# Changing a nanobody against FlgN, variant by variant

The target is the flagellar export chaperone FlgN from Phycisphaerae bacterium.

Target sequence: MTATENVIDALEEQVGCYQRLAKLAHIQHEHIQQSQTDALLEVLKSRQEVLEEIGRLEQTIAPVKRSWSGFVGTLEQPNRTRAEALVAEATQLLKEITDCDRDDVLVLQQRTLNLGKQINQATVARKINTKYAAAAYGSSQSRMDVQR

Starting nanobody, numbered sequentially rather than by an antibody scheme: QVQLVESGGGSVQAGGSLRLSCAASGNTRRIYSMGWFRQGPGKEREGVASIKRSDGSTYYTDSVKGRFTISQDNAKNTIYLQMNSLKPEDTAMYFCAGSLIWLKGQVLTDTVDYWGRGTQVTVSS

The two are predicted to dock like this:
């Protein structure tokens, strides 16, 4: 019971972190479009802080992800529905972040800005997106087998 | 689900002081930063000061530096704005704001996720 509540709470916090990343990705996009280098660097610093918190939360979530169907099978309602909804929301947010970052990385490479920091942030975001895709893949909803 | 409630507004003569408070309630775990905006007569709403909840980092717009101080009490989910050496130009509706993010050097309305109802500050000559 308490261990289950800890996992649900960690999933709640993780969705909050992805909401922050999605907002920061949108703001990053605006600064890139306006060539506002100093403002962009502050966004990247904020993104790094959120990524560190996501890493901390993964210590609680990762064991459950390895046996997600088993974990969900032990849940009673409403916790089962809540857990599945949280994973679905996180998956959608990761797609939004990934799509935005892909476009922005290409623009930054073309403009020859201080790309070391931006490239590192995009690389870290892709690594986290891969971890989330694995979680969604292992959910009780079955992996998405859609080619488009 | 997040409510921000300001208090402490009022009328004061130039050179005086006021202290604003803003209490946050509801699902406040997502609020990463809080701050103050103001809107004077016929003007657009502008950022005044902000504070990052996790470490207390602050930002002030140039027109208030040295006169205004933002502070927080995270146990009470409350921020404060101590306003000293008030000028007639400080007359405005002051709004508490909450955000999922904090960006140093940027206090923009587009970054705000939650708004209070505002409290009036009037500074007379």
């Amino acid at each position: 019971m308490t261990a289950t509540e800890n996992v649900i709470d960690a999933l709640e916090e993780q969705v909050g972190c992805y909401q922050r990343l999605a907002k920061l990705a949108h703001i990053q996009h605006e600064h890139i479009q306006q060539s506002q280098t100093d403002a962009l660097l502050e966004v990247l610093k904020s993104r790094q802080e959120v990524l560190e918190e996501i890493g901390r939360l993964e210590q609680t979530i990762a064991p459950v992800k390895r046996s997600w169907s088993g974990f969900v099978g032990t849940l009673e309602q409403p916790n089962r529905t809540r857990a599945e909804a949280l994973v679905a929301e996180a998956t959608q947010l990761l797609k939004e972040i990934t799509d935005c970052d892909r476009d922005d990385v290409l623009v930054l490479q073309q403009r020859t800005l201080n790309l070391g920091k931006q490239i590192n942030q995009a690389t870290v975001a892709r690594k986290i997106n891969t971890k989330y895709a694995a979680a969604a893949y292992g959910s009780s909803q079955s992996r998405m087998d859609v080619q488009r | 689900q997040v409510q921000l409630v300001e208090s402490g507004g009022g009328s004061v003569q130039a050179g005086g002081s006021l202290r604003l408070s803003c209490a946050a309630s509801g699902n406040t775990r997502r609020i990463y930063s809080m701050g103050w905006f103001r809107q004077g007569p016929g003007k657009e709403r502008e950022g005044v000061a902000s504070i990052k909840r996790s470490d207390g980092s602050t930002y002030y717009t140039d027109s208030v530096k040295g006169r205004f101080t933002i502070s927080q009490d995270n146990a009470k989910n409350t921020i404060y704005l101590q306003m000293n050496s008030l000028k007639p130009e400080d007359t405005a509706m002051y709004f508490c704001a909450g955000s999922l993010i904090w960006l140093k050097g940027q206090v923009l309305t587009d970054t705000v996720d939650y708004w209070g109802r505002g409290t009036q500050v009037t500074v007379s000559s």

Every structure here, and every verdict on whether a change strengthens, weakens or preserves binding, comes from computation rather than measurement.

## 1. Would p.Ser99Asn impair recognition of the target?

No, predicted recognition stays about steady. The binder's Ser99, in CDR3, only grazes the target's Lys23. Asparagine reaches farther and forms a hydrogen bond with it, but to no clear advantage. The starting design remains the template, the best so far and the basis for the next variant.

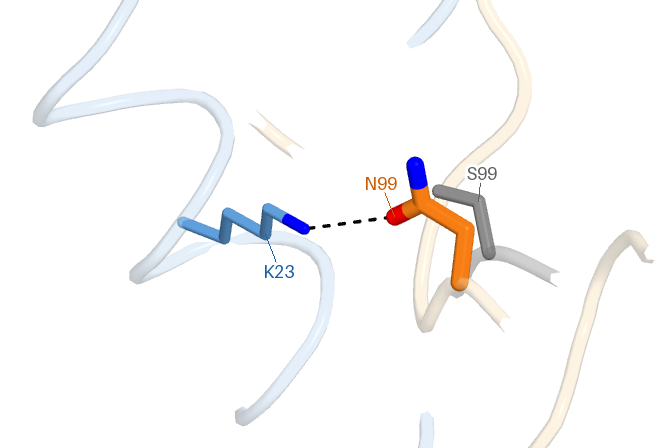
The p.Ser99Asn change beside the target's Lys23, with the old side chain in gray, the new one in orange and the target in blue. These views use one predicted model apiece and draw its polar contacts as dashes; the description keeps to bonds found in a majority of the models.

## 2. Do p.Gln106Leu and p.Asp113Ile together hurt or help?

They hurt predicted binding badly, and the variant has no reliable docked position. In the template's CDR3, Gln106 brushes the target's His31, Ala39 and Glu42, while Asp113 forms a salt bridge with the target's Lys23. Isoleucine cannot pair with that charge, a plausible cause, though the two changes cannot be separated. Both are dropped.

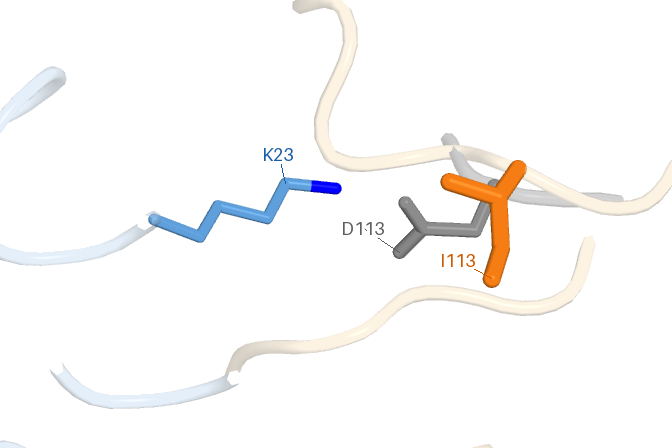
The p.Asp113Ile change near the target's Lys23, with the variant laid onto the earlier design's pose.

## 3. Is p.Tyr32His good or bad for binding?

Neither, by the prediction. The binder's Tyr32, in CDR1, rests against the target's Arg20. Histidine keeps that contact and adds a hydrogen bond to it, so a smaller aromatic ring seems to serve about as well. The template keeps tyrosine.

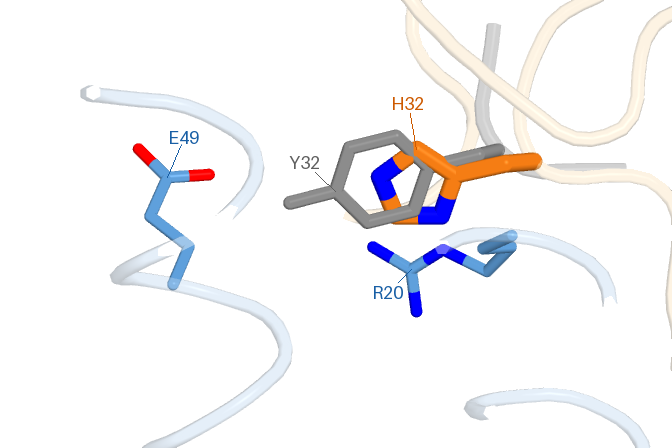
The p.Tyr32His change with the target's Arg20 and Glu49.

## 4. Is it true that p.Ser33Ala would impair recognition?

Not true: recognition is predicted to improve. Neither serine nor alanine at this CDR1 position touches the target steadily, although the binder's Leu100 now packs against the target's Lys23. Removing the hydroxyl may let the loops settle differently, an indirect effect at most. Ala33 joins the template.

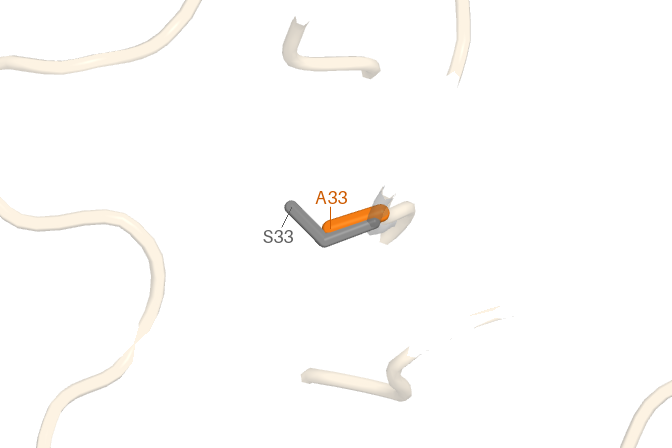
The p.Ser33Ala change, with no target residue close enough to draw.

## 5. Does p.Trp102Asn hurt or help?

It hurts predicted binding severely, leaving no convincing complex. In the template, Trp102 of CDR3 only skims the target's Ser46, so direct contacts don't explain the loss. Perhaps its large ring supports the loop's shape. Tryptophan stays.

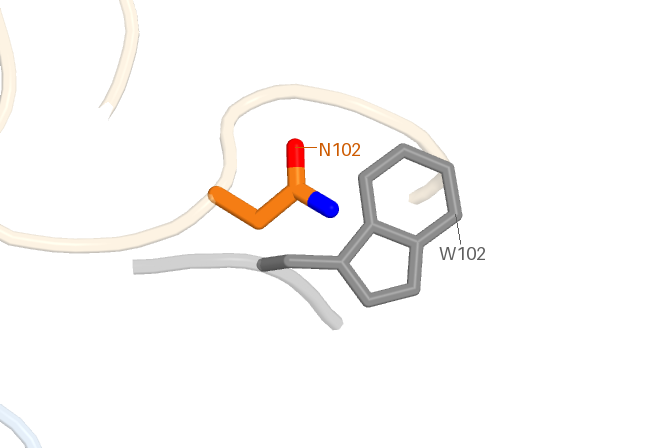
The p.Trp102Asn change, with no target residue near enough to show.

## 6. Good or bad for binding: p.Leu103Lys?

Very bad, according to the model, which cannot place the variant with confidence. The binder's Leu103, in CDR3, packs against the target's Val43. A long, charged side chain probably suits that partly hydrophobic patch poorly, even with the target's Glu42 nearby. The change is discarded.

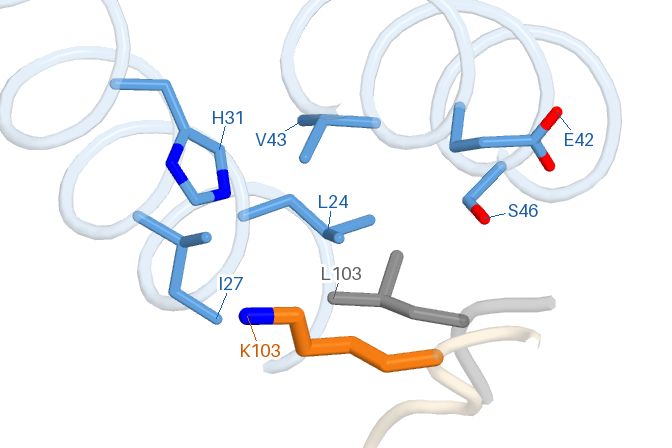
The p.Leu103Lys change among the target's Leu24, Ile27, His31, Glu42, Val43 and Ser46.

## 7. Would p.Leu100Asp impair recognition?

Yes, predicted recognition weakens. In CDR3, Leu100 lies against the target's Lys23. Aspartate keeps that contact, adds a salt bridge to it, and gains packing and a backbone hydrogen bond with the target's Arg20. These contacts don't account for the decline; stripping water from a partly buried charge may cost more than they return. Leucine is kept.

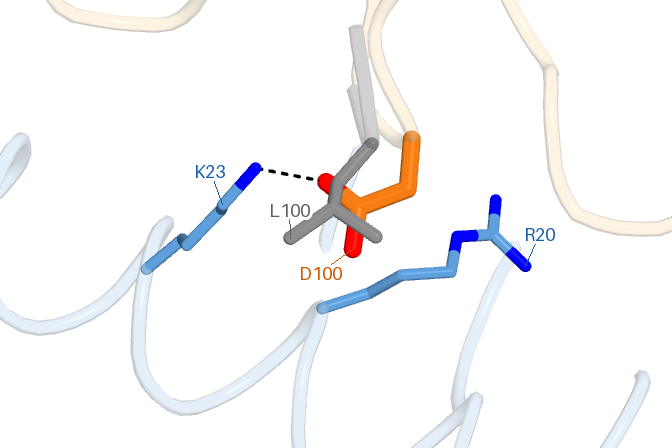
The p.Leu100Asp change beside the target's Arg20 and Lys23.

## 8. Does p.Arg30His hurt or help?

It hurts predicted binding. In this template, Arg30 of CDR1 packs against the target's Gln19 and forms a hydrogen bond with it. Histidine trades both for a contact with the target's Gly16, which suggests it lacks the reach. The template is unchanged.

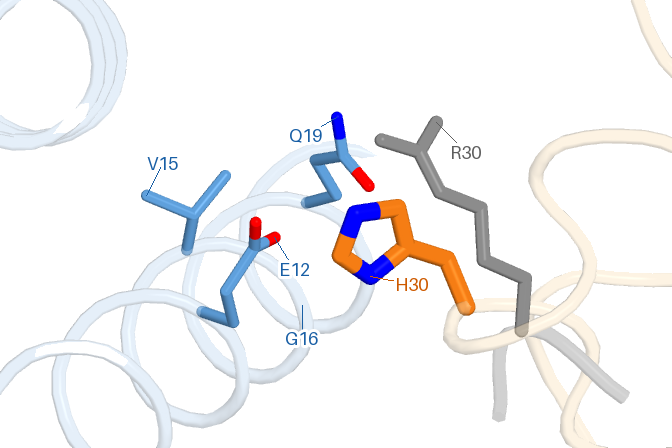
The p.Arg30His change with the target's Glu12, Val15, Gly16 and Gln19.

## 9. Are p.Tyr32Gly and p.Leu103Arg good or bad as a pair?

Very bad for predicted binding, with no dependable pose. Glycine removes the ring that rests on the target's Arg20, while arginine puts a long, positive side chain where leucine meets the target's Val43. The latter echoes variant 6, but either change could be responsible. Neither is kept.

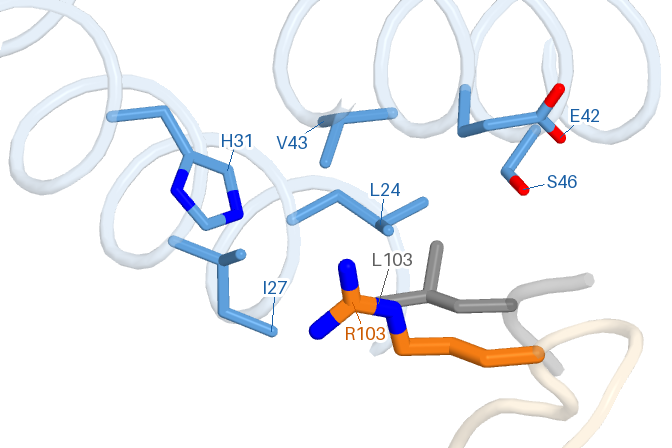
The p.Leu103Arg change among the target's Leu24, Ile27, His31, Glu42, Val43 and Ser46.

## 10. Would p.Tyr32His with p.Ile101Val impair recognition?

No, modelled recognition holds roughly level. Histidine again takes over tyrosine's contact with the target's Arg20. In CDR3, Ile101 packs against the target's Arg20, Lys23 and Leu24, and the shorter valine keeps the latter two. The binder's Arg29 also stops packing against the target's Glu13. The trimming appears tolerable, but the template stays as it is.

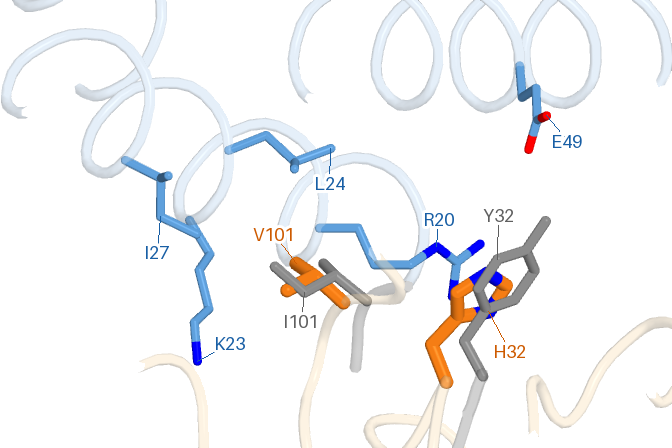
The p.Ile101Val and p.Tyr32His changes with the target's Arg20, Lys23, Leu24, Ile27 and Glu49.

## 11. Does p.Ser99Asn hurt or help alongside Ala33?

It helps predicted binding. Where serine only grazes the target's Lys23, asparagine gains a backbone hydrogen bond with it. CDR1 contacts shift too: the binder's Asn27 packs and hydrogen-bonds with the target's Glu12, and its Arg29 packs against the target's Asp9. Meanwhile, the binder's Arg30 loses its hydrogen bond to the target's Gln19, and its Leu100 and Leu103 stop packing against the target's Lys23 and Val43, respectively.

The same change makes little difference in variant 1, so its value seems to depend on Ala33. Asn99 enters the template.

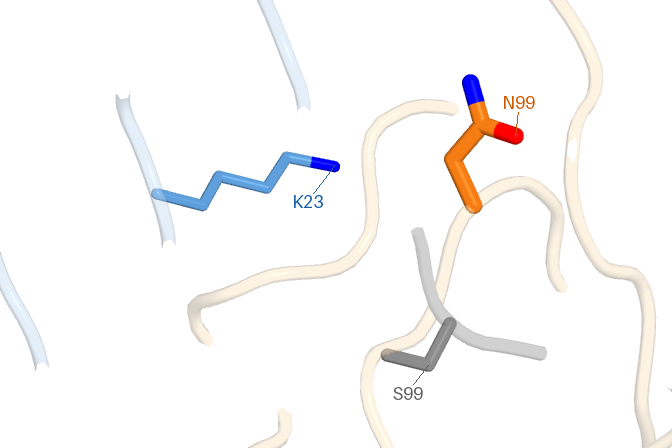
The p.Ser99Asn change, this time alongside Ala33, near the target's Lys23.

## 12. Is p.Arg30His good or bad alongside Asn99?

Bad, the model predicts. The binder's Arg30 now forms salt bridges with the target's Glu12 and Glu89 and packs against Glu12 and Val15. Histidine, shorter and mostly uncharged, keeps only Val15, and the binder's Asn27 stops packing against Glu12. Reach and charge both seem to matter, and arginine stays.

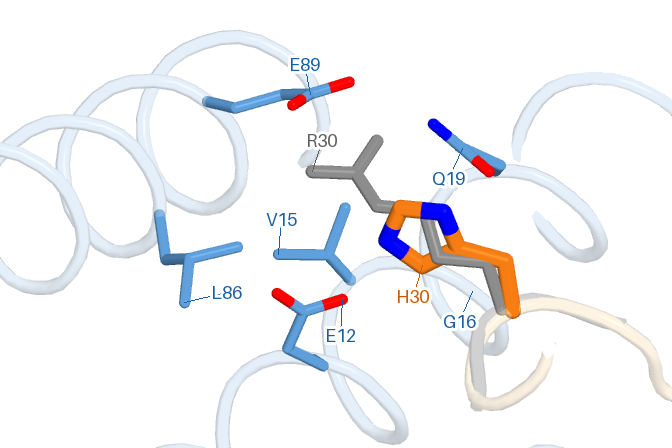
The p.Arg30His change with the target's Glu12, Val15, Gly16, Gln19, Leu86 and Glu89.

## 13. Would p.Arg30Ser impair recognition?

Yes, and the predicted loss is large. Serine gives up arginine's salt bridges and packing, making only glancing contact with the target's Glu12, Gly16 and Gln19. The binder's Asn27 also loses its hydrogen bond to Glu12. Serine probably fares worse than histidine because it lacks even the bulk to pack. Arg30 remains.

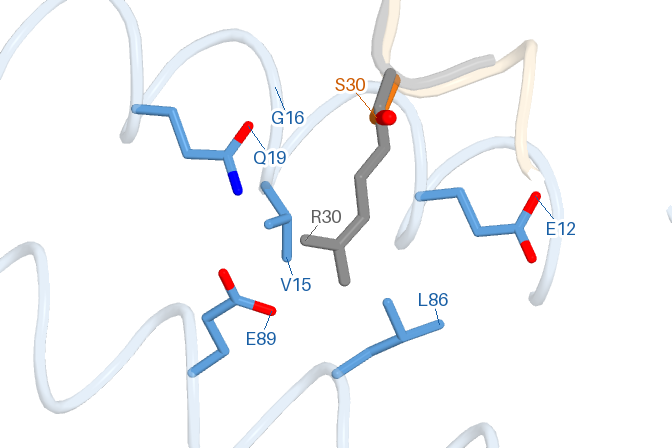
The p.Arg30Ser change with the target's Glu12, Val15, Gly16, Gln19, Leu86 and Glu89.

## 14. Does p.Arg29Phe hurt or help?

Neither: predicted binding is about the same. In CDR1, Arg29 packs against the target's Asp9 and Glu12 and forms a salt bridge with Asp9. Phenylalanine keeps only the Asp9 packing, so this charge appears more dispensable than its neighbor's. With nothing gained, the template keeps arginine.

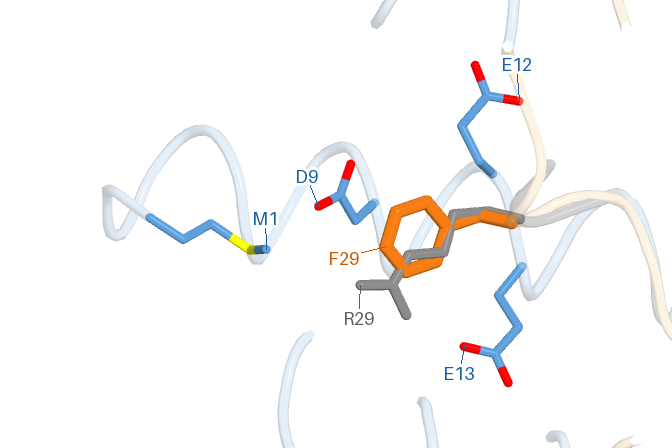
The p.Arg29Phe change near the target's Met1, Asp9, Glu12 and Glu13.

## 15. Good or bad for binding: p.Asn99Asp with p.Leu103His?

Very good, with a large predicted gain. Aspartate swaps asparagine's backbone hydrogen bond with the target's Lys23 for a salt bridge with its Arg20. Leu103 packs against only the target's Glu42 in this template, whereas histidine packs against Ile27, His31, Ala39 and Glu42 and hydrogen-bonds with His31 and Glu42. A compact polar ring may suit this mixed surface better than lysine or arginine.

The binder's Tyr32 also gains packing against the target's Cys17, Val50 and Glu53, while losing a hydrogen bond to Lys23. The binder's Asn27 loses its hydrogen bond to the target's Glu12, and its Arg30 leaves the target's Val15. This variant alone cannot divide the credit, and both changes join the template.

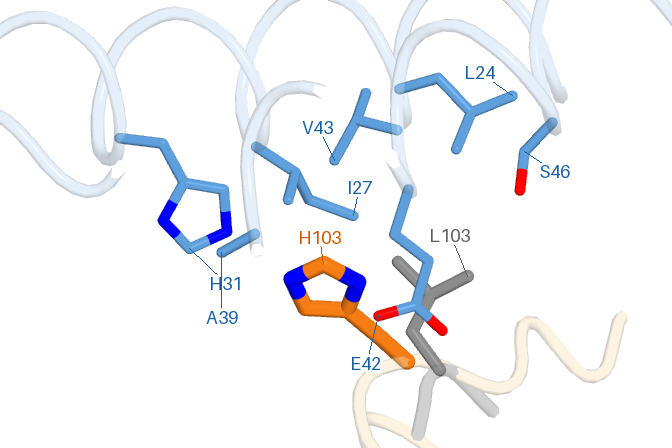
The p.Leu103His change among the target's Leu24, Ile27, His31, Ala39, Glu42, Val43 and Ser46.

## 16. Would p.Asp99Asn impair recognition?

Yes, predicted recognition falls. Neutral asparagine loses the salt bridge and sits only loosely by the target's Arg20 and Lys23. The binder's His103 also loses its hydrogen bond to the target's Glu42. This isolates a contribution from Asp99, probably through its charge, and aspartate is retained.

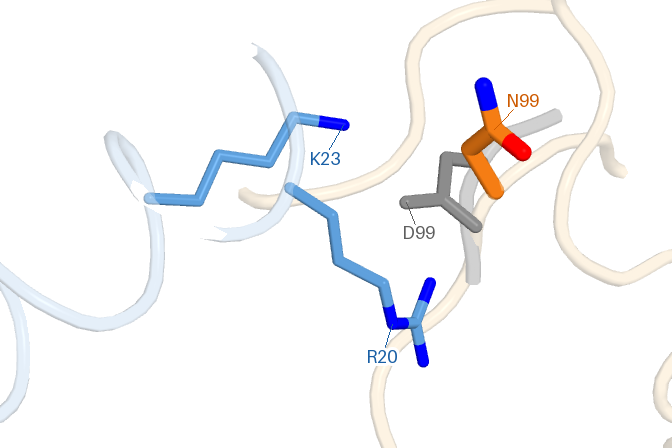
The p.Asp99Asn change beside the target's Arg20 and Lys23.

## What FlgN wants from a binder

The best design is variant 15, which differs from the start by p.Ser33Ala, p.Ser99Asp and p.Leu103His. Its modelled interface is confident, and it is predicted to bind far better than the starting nanobody.

Final sequence: QVQLVESGGGSVQAGGSLRLSCAASGNTRRIYAMGWFRQGPGKEREGVASIKRSDGSTYYTDSVKGRFTISQDNAKNTIYLQMNSLKPEDTAMYFCAGDLIWHKGQVLTDTVDYWGRGTQVTVSS

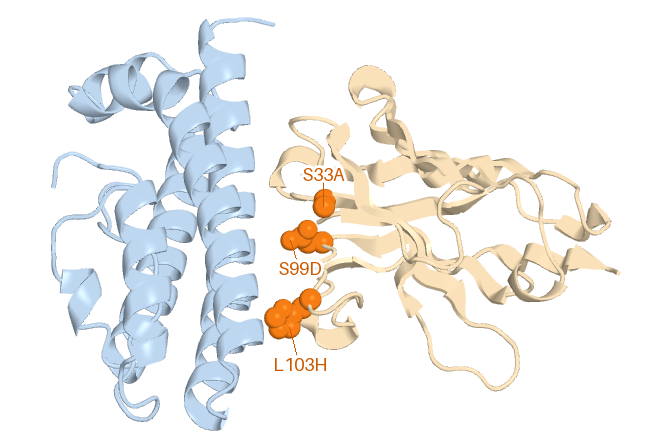
The final complex, with the target in pale blue, the binder in pale orange and the side chains that differ from the start as orange spheres.

The predictions favor matching the charges along the target's helices. The target's Glu12 and Glu89 call for a long, positive side chain at binder position 30, while position 29 is more forgiving. The target's Arg20 and Lys23 pair with the binder's Asp99 and Asp113, though Asp113 is never tested alone.

They also favor an aromatic ring at binder position 32 against the target's Arg20, a branched hydrophobic side chain at 101 against its Lys23 and Leu24, and, together with Asp99, histidine at 103 against its His31 and Glu42. Ala33 and Trp102 seem to matter indirectly.

The changes to avoid, on these predictions, are shortening Arg30, swapping Trp102 for a small polar residue, placing lysine or possibly arginine at 103, and putting aspartate at 100, where even a new salt bridge accompanies weaker modelled binding.